A phenylalanine near the very start of the target chain gives this site its character: it offers a binder a broad, greasy aromatic face. What should a binder put against it, and against the charged and oily helix surfaces around it?

The target is Group-specific protein, from the Bacillus cereus group, and the sequence used here may be one domain of it. The binder is an 89-residue minibinder built from four helices. Everything said here about structure and binding is a plausible guess from a structure prediction model, not a laboratory measurement.

Target sequence: MELYSFLEGEILFDKSGDLKKLKGIAISEFENYRVSSDKVKGISHWLQSSFIKIQSALKANDELKASYIVQTSTWTLLEGIWAINNKPVPPAGSVLKYIKTLSIVPVNFEDYINRLFLGDTKDRIKVAIELIEWVLHK

Starting binder sequence: GLRDVLEDIADYFSGLPERLHNEFKEVAKRALQEEDPRDIMDFLAGLNALLREMAERGWIDEDFYEYISRRLFGAYREAAAQAEIDANN

In silico complex, binder last:
Amino acid sequence: MELYSFLEGEILFDKSGDLKKLKGIAISEFENYRVSSDKVKGISHWLQSSFIKIQSALKANDELKASYIVQTSTWTLLEGIWAINNKPVPPAGSVLKYIKTLSIVPVNFEDYINRLFLGDTKDRIKVAIELIEWVLHK
Amino acid sequence: GLRDVLEDIADYFSGLPERLHNEFKEVAKRALQEEDPRDIMDFLAGLNALLREMAERGWIDEDFYEYISRRLFGAYREAAAQAEIDANN
Repeated sequence: MELYSFLEGEILFDKSGDLKKLKGIAISEFENYRVSSDKVKGISHWLQSSFIKIQSALKANDELKASYIVQTSTWTLLEGIWAINNKPVPPAGSVLKYIKTLSIVPVNFEDYINRLFLGDTKDRIKVAIELIEWVLHK
Repeated sequence: GLRDVLEDIADYFSGLPERLHNEFKEVAKRALQEEDPRDIMDFLAGLNALLREMAERGWIDEDFYEYISRRLFGAYREAAAQAEIDANN
């Protein structure tokens, strides 16, 4: 059997039913997901702290510090957006691929994401603040 | 081999929901007790298809799937070779 045929194969036999059970559990855990209130509180607390620190750094004209806090906050920001949608955040290597599956997002969300990761420093800070505010007020 | 690839999947699954991780560990234990190489081949092909679906749904990392699927194929080929030996004896 060639590698390509193996990679594209379907489940033909499941003698014990183990794979069917695993699939059922995966569907239940990922499709019936309910974000915990502790997770929401942690995300909210982190992003509130980041928002304050970014604004304080900008007030002090410390763009390097503001940019650093934006960088360290991006994962938690993504977690917050997925939590608003009541979905577990995908693995970090895939998370951006699945952004289009989210239904509760700000207007021009894909533009915000592109600017957050590909924009210049001032644009990235501006977008991060706007996204954090959006998450905190949902 | 089979044990090594199943242990790597279980390690990865330790970051996924606990029910799924625990059930995978039980499934892996049963697979390691399987003596018929054709049943091992069927299990590995089915496991690959399940993991592919999970990656397509965003439940597991696509880079992890790309890596682990090749390891699963290696184990599949080993079982196939054993099945051929058994058929000739």

The distinctive residue is the target's F6. In the starting model, the binder's N48, L72, F73 and Y76 gather around it. Next door, the binder's L20, F24 and V27 lie along a target helix that carries L22, I25 and A26, while W59 covers A26, I27 and F30. Charged pairs ring these oily patches, such as the binder's R19 with the target's E29. The starting design is the first incumbent, and each mutant is compared with the incumbent of its moment.

## Trial 1: positions 27, 44 and 48

What does V27→H + L44→W + N48→S do, with the first mutation on helix 2 of the binder and the other two on helix 3?

Result: This mutant is expected to be a weaker binder, so the incumbent stays. H27 still touches the target's D18 and L22, and W44 grazes F6 just as the leucine did. S48 keeps its contact with F6 but loses the side-chain hydrogen bond that N48 makes to the F6 backbone. The binder's L47 also loses its packing on L19. A polar ring in valine's place may suit oily L22 less well, but the three mutations are not separated.

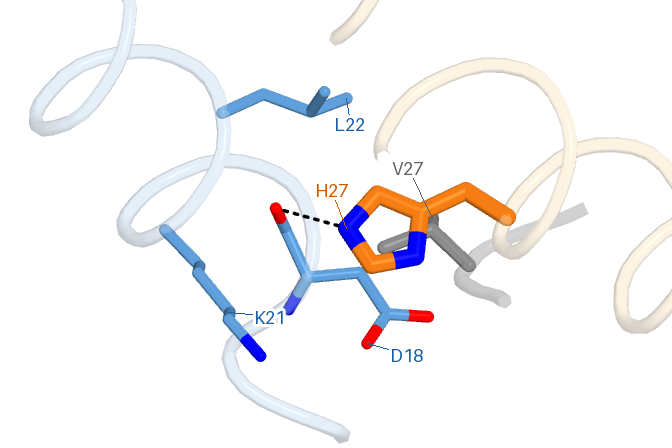
V27→H in close-up, with the old side chain in gray, the new one in orange, and the target's D18, K21 and L22 in blue. In every panel, a dashed line is a polar contact in that particular model; the text counts only contacts that most of the models share.

## Trial 2: positions 24 and 56

How does the binder respond to F24→Y + E56→I, one mutation on helix 2 and one on helix 3?

Result: Affinity is expected to stay about where it was, and the incumbent is kept. Y24 still rests on the target's L22, and I56 only grazes Y98, as the glutamate did. Elsewhere, the binder's A45 gains contact with F6 while D61 loses P91. Tyrosine keeps phenylalanine's aromatic ring, which probably explains why the L22 contact survives.

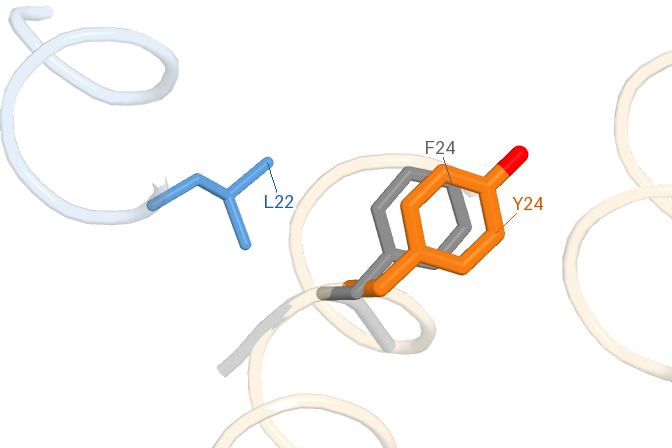
F24→Y in close-up beside the target's L22.

## Trial 3: positions 12, 24 and 27

What if Y12→F on helix 1 joins F24→Y + V27→R on helix 2?

Result: The mutant is expected to reduce affinity, and the incumbent remains in place. The model finds no dependable placement for it, so there are no new contacts to read. In the incumbent, Y12 grazes the target's P91, F24 sits on L22, and V27 touches D18 and L22. F24→Y made no clear difference in the previous mutant, so suspicion leans toward the other two. One possibility is that a long, charged arginine fits poorly beside L22, even with acidic D18 close by.

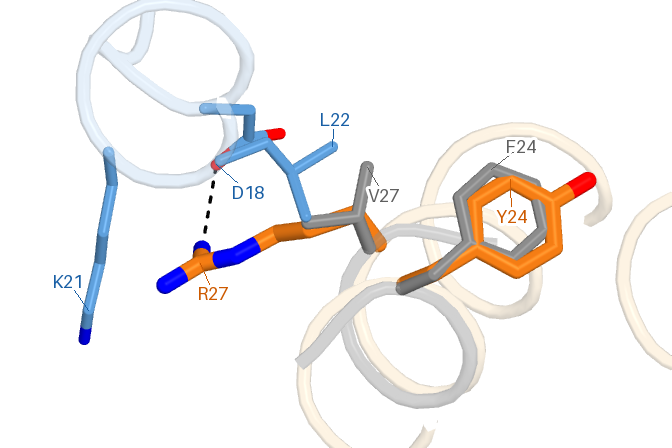
V27→R and F24→Y in close-up, with the target's D18, K21 and L22.

## Trial 4: positions 20 and 65

Can L20→M on helix 2 be combined with Y65→W on helix 4?

Result: No clear change in affinity is expected, so the incumbent holds. M20 covers the target's I25 and A26 just as L20 does. W65 lies more firmly on L7, which the tyrosine only brushed. Methionine is close to leucine in size and just as oily, a likely reason the swap is tolerated. The extra contact at L7 brings no visible benefit.

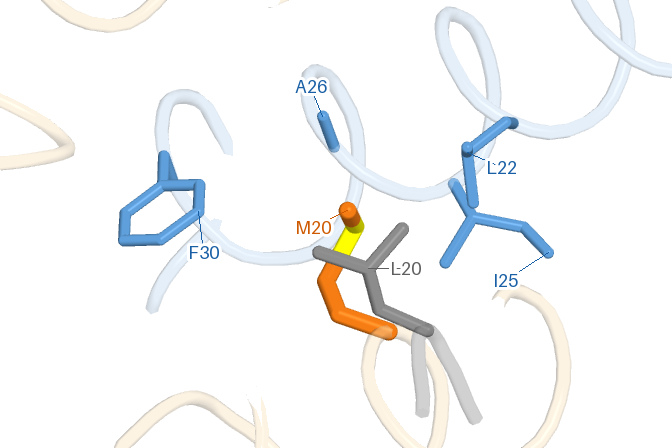
L20→M in close-up, with the target's L22, I25, A26 and F30.

## Trial 5: positions 12, 23 and 65

What follows from Y12→H on helix 1, E23→L on helix 2 and Y65→I on helix 4, made together as Y12→H + E23→L + Y65→I?

Result: The mutant is expected to bind about as well as the incumbent, which is therefore retained. E23 forms a salt bridge with the target's K21 but also sits near acidic D18. L23 gives up both the attraction and the repulsion, yet still packs on K21, L22 and I25. H12 touches P91 as lightly as before, and I65 loses the slight contact with L7. The two charge effects at position 23 may roughly cancel.

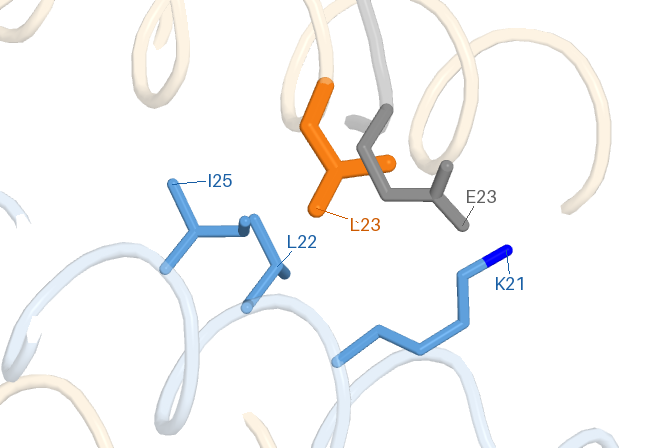
E23→L in close-up, with the target's K21, L22 and I25.

## Trial 6: positions 24 and 73

Does F24→Q + F73→Y, on helices 2 and 4, alter the fit?

Result: Predicted affinity is essentially unchanged, and the incumbent carries on. Q24 keeps only a slight touch on the target's L22. Y73 stays against E2, L3 and F6, and its side chain adds hydrogen bonds to the backbone of M1 and L3. The binder's L20 also picks up L22 and F30, while V27 lets go of L22. Tyrosine's added polarity makes new bonds possible, which may offset the weaker contact at position 24.

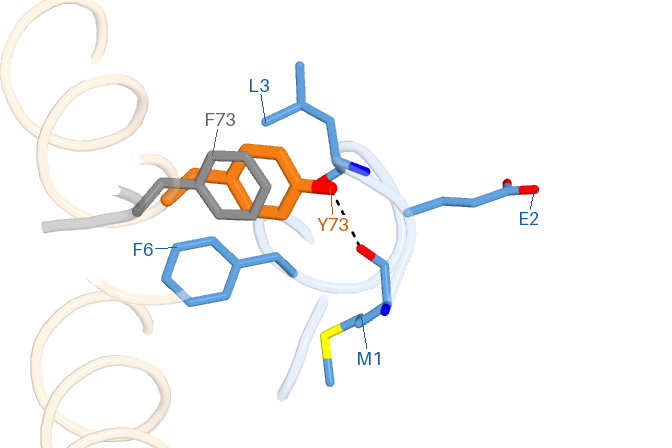
F73→Y in close-up, with the target's M1, E2, L3 and F6.

## Trial 7: positions 19, 20 and 70

What becomes of the binder with R19→K + L20→Y on helix 2 and R70→Y on helix 4?

Result: This mutant is expected to be a much weaker binder, and the incumbent is unchanged. Again the model gives no reliable placement, so the new side chains cannot be judged by their contacts. In the incumbent, R19 pairs with the target's E29 and packs on I25, L20 covers I25 and A26, and R70 merely skims L3. Tyrosine is much bulkier than leucine, so L20→Y may crowd the helix contact, though no mutation is tested alone.

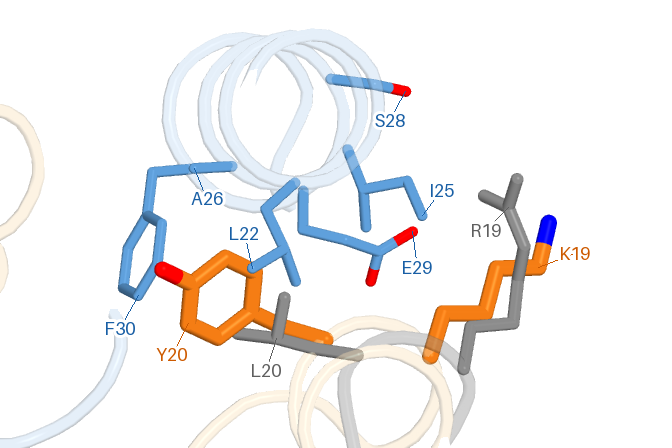
L20→Y and R19→K in close-up, with the target's L22, I25, A26, S28, E29 and F30.

## Trial 8: positions 55 and 72

Is there a difference when A55→R on helix 3 meets L72→Q on helix 4?

Result: Little or no shift in affinity is expected, and the incumbent stays. Q72 still packs on the target's F6. At position 55 the binder's backbone loses its hydrogen bond to Y98, leaving R55 with only a light touch there. Y12 gains contact with P91. Glutamine is nearly as long as leucine, which may be how it keeps its reach to F6 despite being polar.

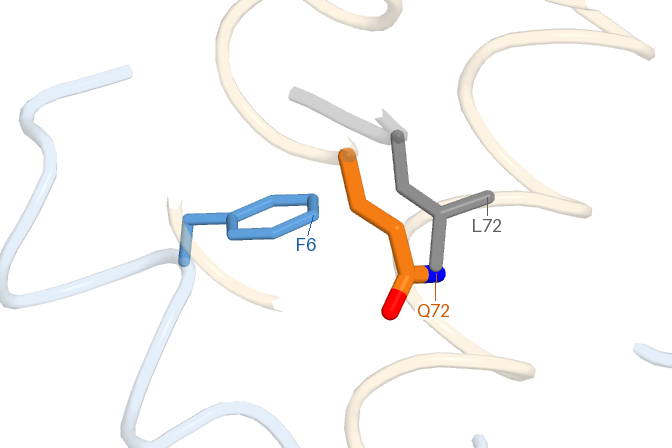
L72→Q in close-up beside the target's F6.

## Trial 9: positions 62 and 70

What does E62→I + R70→M do on helix 4?

Result: The mutant is expected to match the incumbent, with no replacement made. I62 gives up the salt bridge with the target's K97 and the hydrogen bond to Y98, and only skims Y98. M70, in turn, packs on L3, which R70 barely reached. A45 also gains F6, while F73 loses M1. Oily contact at L3 may make up for the lost charge pairing, but the two mutations cannot be weighed separately.

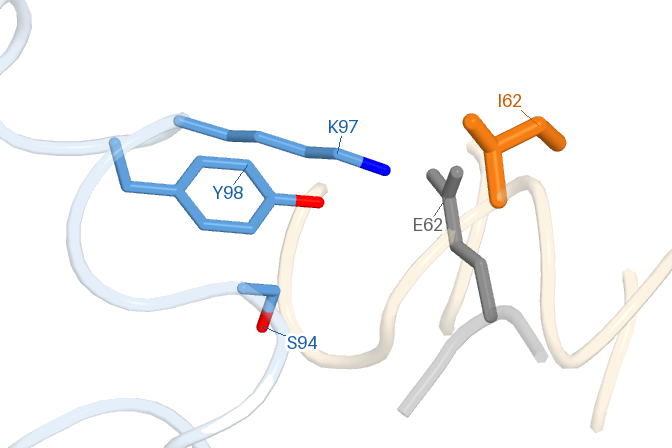
E62→I in close-up, with the target's S94, K97 and Y98.

## Trial 10: positions 17, 20 and 60

How well does the binder take P17→V + L20→V + I60→V, with L20 on helix 2 and the other two in loops?

Result: Affinity is expected to fall, so the incumbent is kept. The contacts hardly foretell this: V17 still packs on the target's E29 and F30, and V20 keeps I25 and A26 and adds E29. V60 loses a faint touch on P91 and S94, and V27 lets go of L22. Valine is smaller than leucine or isoleucine, so less oily surface may be buried, but the blame cannot be assigned to one position.

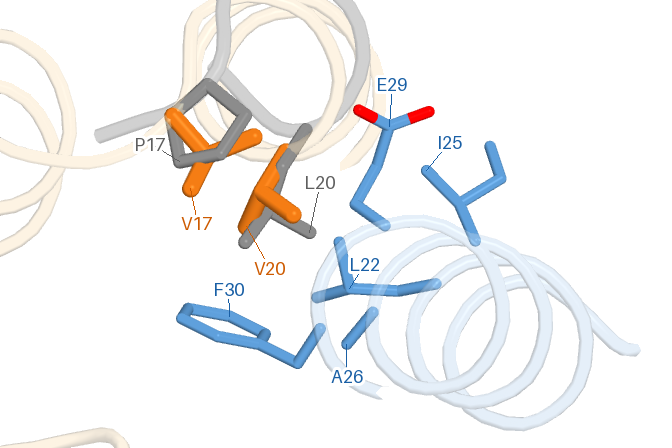
L20→V and P17→V in close-up, with the target's L22, I25, A26, E29 and F30.

## Trial 11: positions 19 and 45

What happens with R19→K on helix 2 and A45→S on helix 3, that is, R19→K + A45→S?

Result: The expected affinity barely moves, and the incumbent remains. K19 still packs on the target's I25 and E29, though the salt bridge with E29 is no longer seen. S45 lightly touches F6 and E10. Farther off, A55 loses its backbone hydrogen bond to Y98, and D61 moves from P91 to S94. Lysine keeps the positive charge beside acidic E29, a plausible reason for the tolerance. It also makes R19→K an unlikely sole cause of the large loss in trial 7.

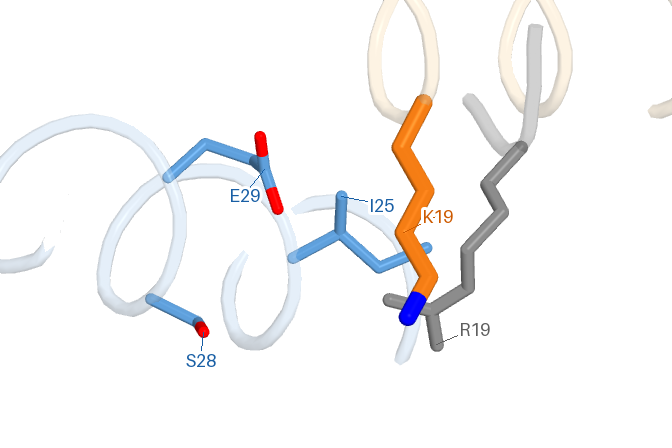
R19→K in close-up, with the target's I25, S28 and E29.

## Trial 12: positions 12, 30 and 45

Would Y12→L + R30→H + A45→F, spread over helices 1, 2 and 3, change binding?

Result: The mutant is expected to be neither clearly stronger nor clearly weaker, so the incumbent stands. F45 reaches the target's M1, F6, G9, E10 and L12, where A45 only brushed F6. H30 swaps the salt bridge with D18 for a hydrogen bond, and L12 loses its slight touch on P91. The large new aromatic contact might be offset by the weaker pairing at D18, but this mutant cannot show that.

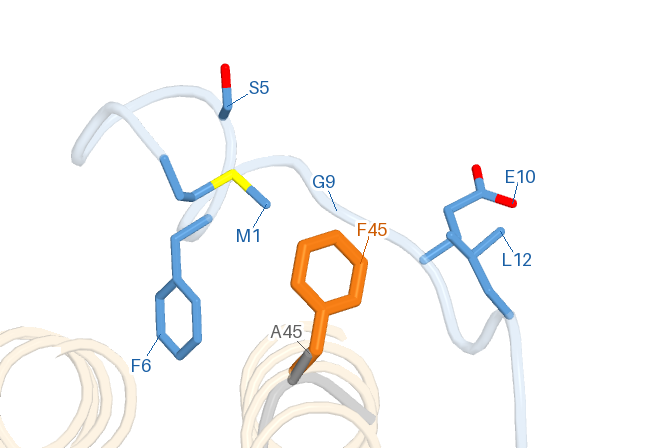
A45→F in close-up, with the target's M1, S5, F6, G9, E10 and L12.

## Trial 13: positions 16 and 73

What if the loop mutation L16→G comes with F73→M on helix 4?

Result: No clear gain or loss in affinity is expected, and the incumbent is retained. M73 leaves the target's M1 and E2, keeps L3 and F6, and adds L7. G16 loses a faint touch on F30. Small contacts shift elsewhere, with A45 gaining F6 and L20 losing A26. Methionine is oily and flexible, so it probably replaces much of what the phenylalanine ring provides.

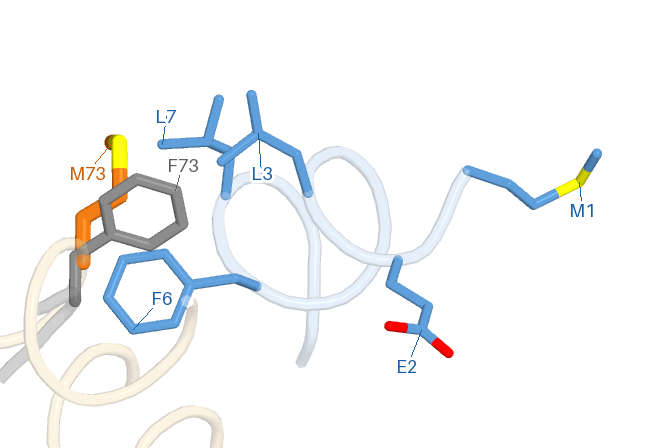
F73→M in close-up, with the target's M1, E2, L3, F6 and L7.

## Trial 14: positions 26 and 35

Does reversing two charges matter in E26→K + E35→R, the first on helix 2 and the second in a loop?

Result: It is expected to leave affinity about the same, so the incumbent does not change. Neither position has a steady contact with the target before or after mutation. Charges this far from the partner probably have little to act on.

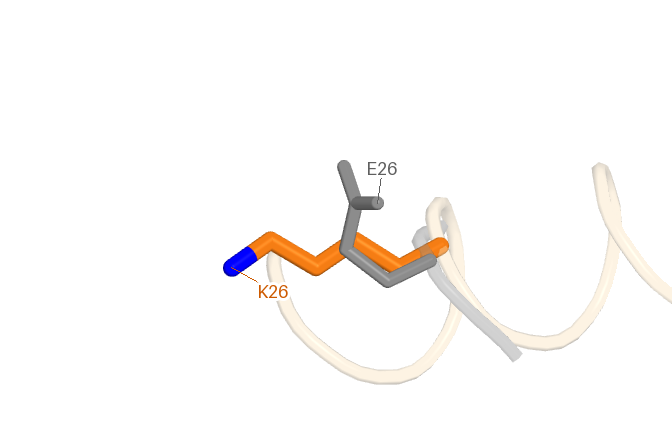
E26→K in close-up, where no target residue is close enough to be drawn.

## Trial 15: positions 17, 42 and 58

What is the effect of P17→N + D42→F + G58→M, two loop mutations around one on helix 3?

Result: Roughly equal affinity is expected, and the incumbent keeps its place. N17 gains a hydrogen bond to the target's E29 but leaves F30. F42 packs on F13, as D42 already did. M58 trades its backbone hydrogen bond to Y98 for packing on Y98 and T101. N48 also loses its bond to the F6 backbone. Gains and losses sit side by side, which may be why the total hardly moves.

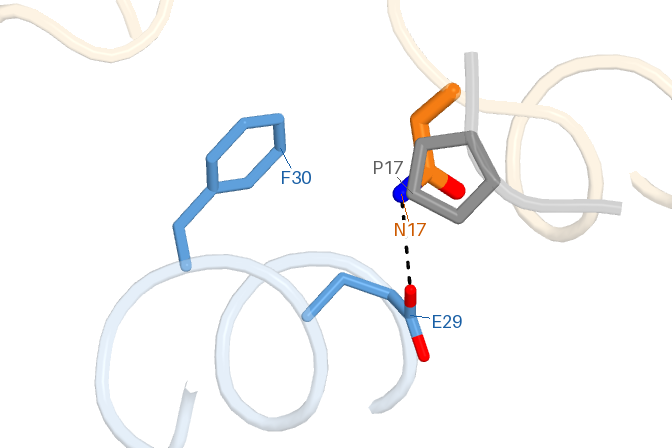
P17→N in close-up, with the target's E29 and F30.

## Trial 16: positions 39, 59 and 61

How does the binder fare with D39→K on helix 3 and W59→Y + D61→T in the loop that follows, made together as D39→K + W59→Y + D61→T?

Result: This mutant is expected to be a much stronger binder, and it becomes the new incumbent with all three mutations. Y59 keeps the target's A26, I27 and F30, and adds E31 through both packing and a hydrogen bond. T61 leaves P91 and the G93 backbone and rests on K100, while K39 gives up the salt bridge with K15. The binder's Y12 now packs on K97 and Y98, with a backbone hydrogen bond to Y98. Tyrosine offers both a ring and a polar group, which suits a spot with oily residues beside acidic E31. Still, the three mutations share the credit.

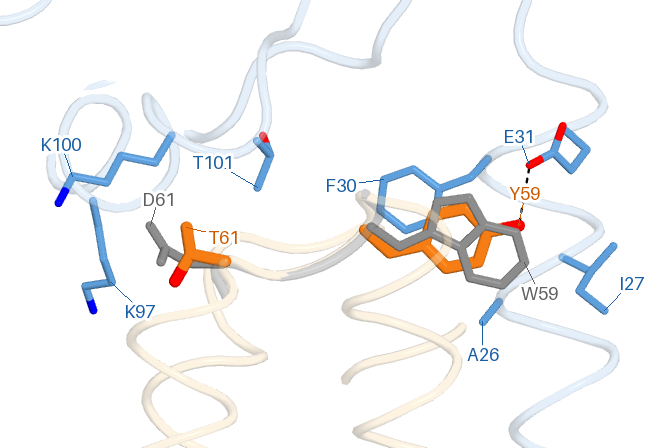
W59→Y and D61→T in close-up, with the old binder laid onto the new pose and the target's A26, I27, F30, E31, K97, K100 and T101.

## Trial 17: positions 23 and 58

Starting from the new incumbent, what does E23→K on helix 2 do alongside G58→K in the loop, as E23→K + G58→K?

Result: A further rise in affinity is expected, and this mutant takes over as the incumbent. The contacts do not explain the gain. K23 still packs on the target's K21, L22 and I25, but it replaces a salt bridge with K21 by two positive charges close together. K58 keeps the same backbone hydrogen bond to K87. As in trial 5, the salt bridge from position 23 appears dispensable, but neither mutation can be credited alone.

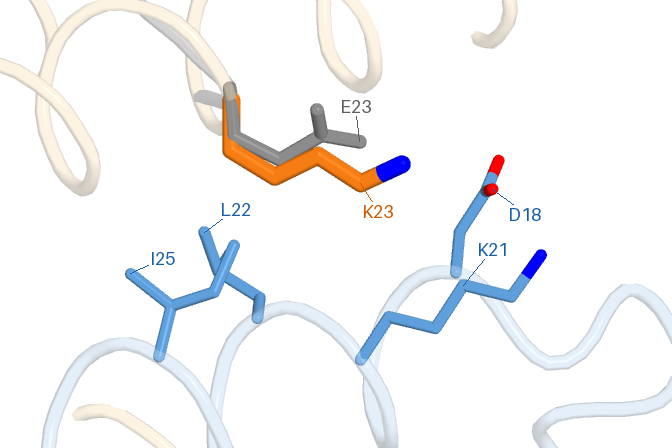
E23→K in close-up, with the target's D18, K21, L22 and I25.

## Where does this leave the binder?

The last incumbent is the overall best, and it is expected to bind much more strongly than the starting design. It carries E23→K, D39→K, G58→K, W59→Y and D61→T.

Final binder sequence: GLRDVLEDIADYFSGLPERLHNKFKEVAKRALQEEDPRKIMDFLAGLNALLREMAERKYITEDFYEYISRRLFGAYREAAAQAEIDANN

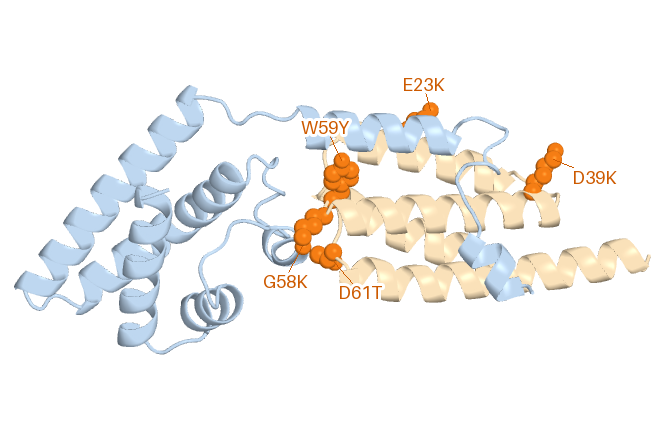
The whole final complex, with the target in pale blue, the binder in pale orange, and the side chains that differ from the start shown as orange spheres.

## What does this target want from a binder?

Around the target's F6, the predictions favor a cluster of mostly oily side chains, here L72, F73 and Y76. The patch is forgiving: L72→Q, F73→Y, F73→M and A45→F each appear in mutants with no clear change. A larger contact is therefore not automatically a better one.

Along L22, I25 and A26, position 20 seems to want a medium-sized oily side chain. Leucine and methionine do well, while valine and tyrosine appear only in weaker mutants, always with other mutations. Position 27 is best left as valine, since histidine and arginine both occur in weaker mutants, again in company. Position 24 is more relaxed.

At A26, I27, F30 and E31, tyrosine at position 59 is a good choice, combining aromatic packing with a hydrogen bond to E31. Its share of the large gain is unproven, because D39→K and D61→T came with it.

For charge, a positive side chain at position 19 suits E29, and R30 suits D18, although histidine there does no clear harm. In the final model, D11 pairs with K97, D63 with K100, E53 with the target's K23, and R77 with E2. Those four are sensible to keep, but no trial tests them. Position 23 accepts glutamate, leucine or lysine, so charge matching is not a strict rule there.

What should be avoided? The predictions advise against bulk at position 20, polar or charged replacements at position 27, and counting on any single new contact to improve binding.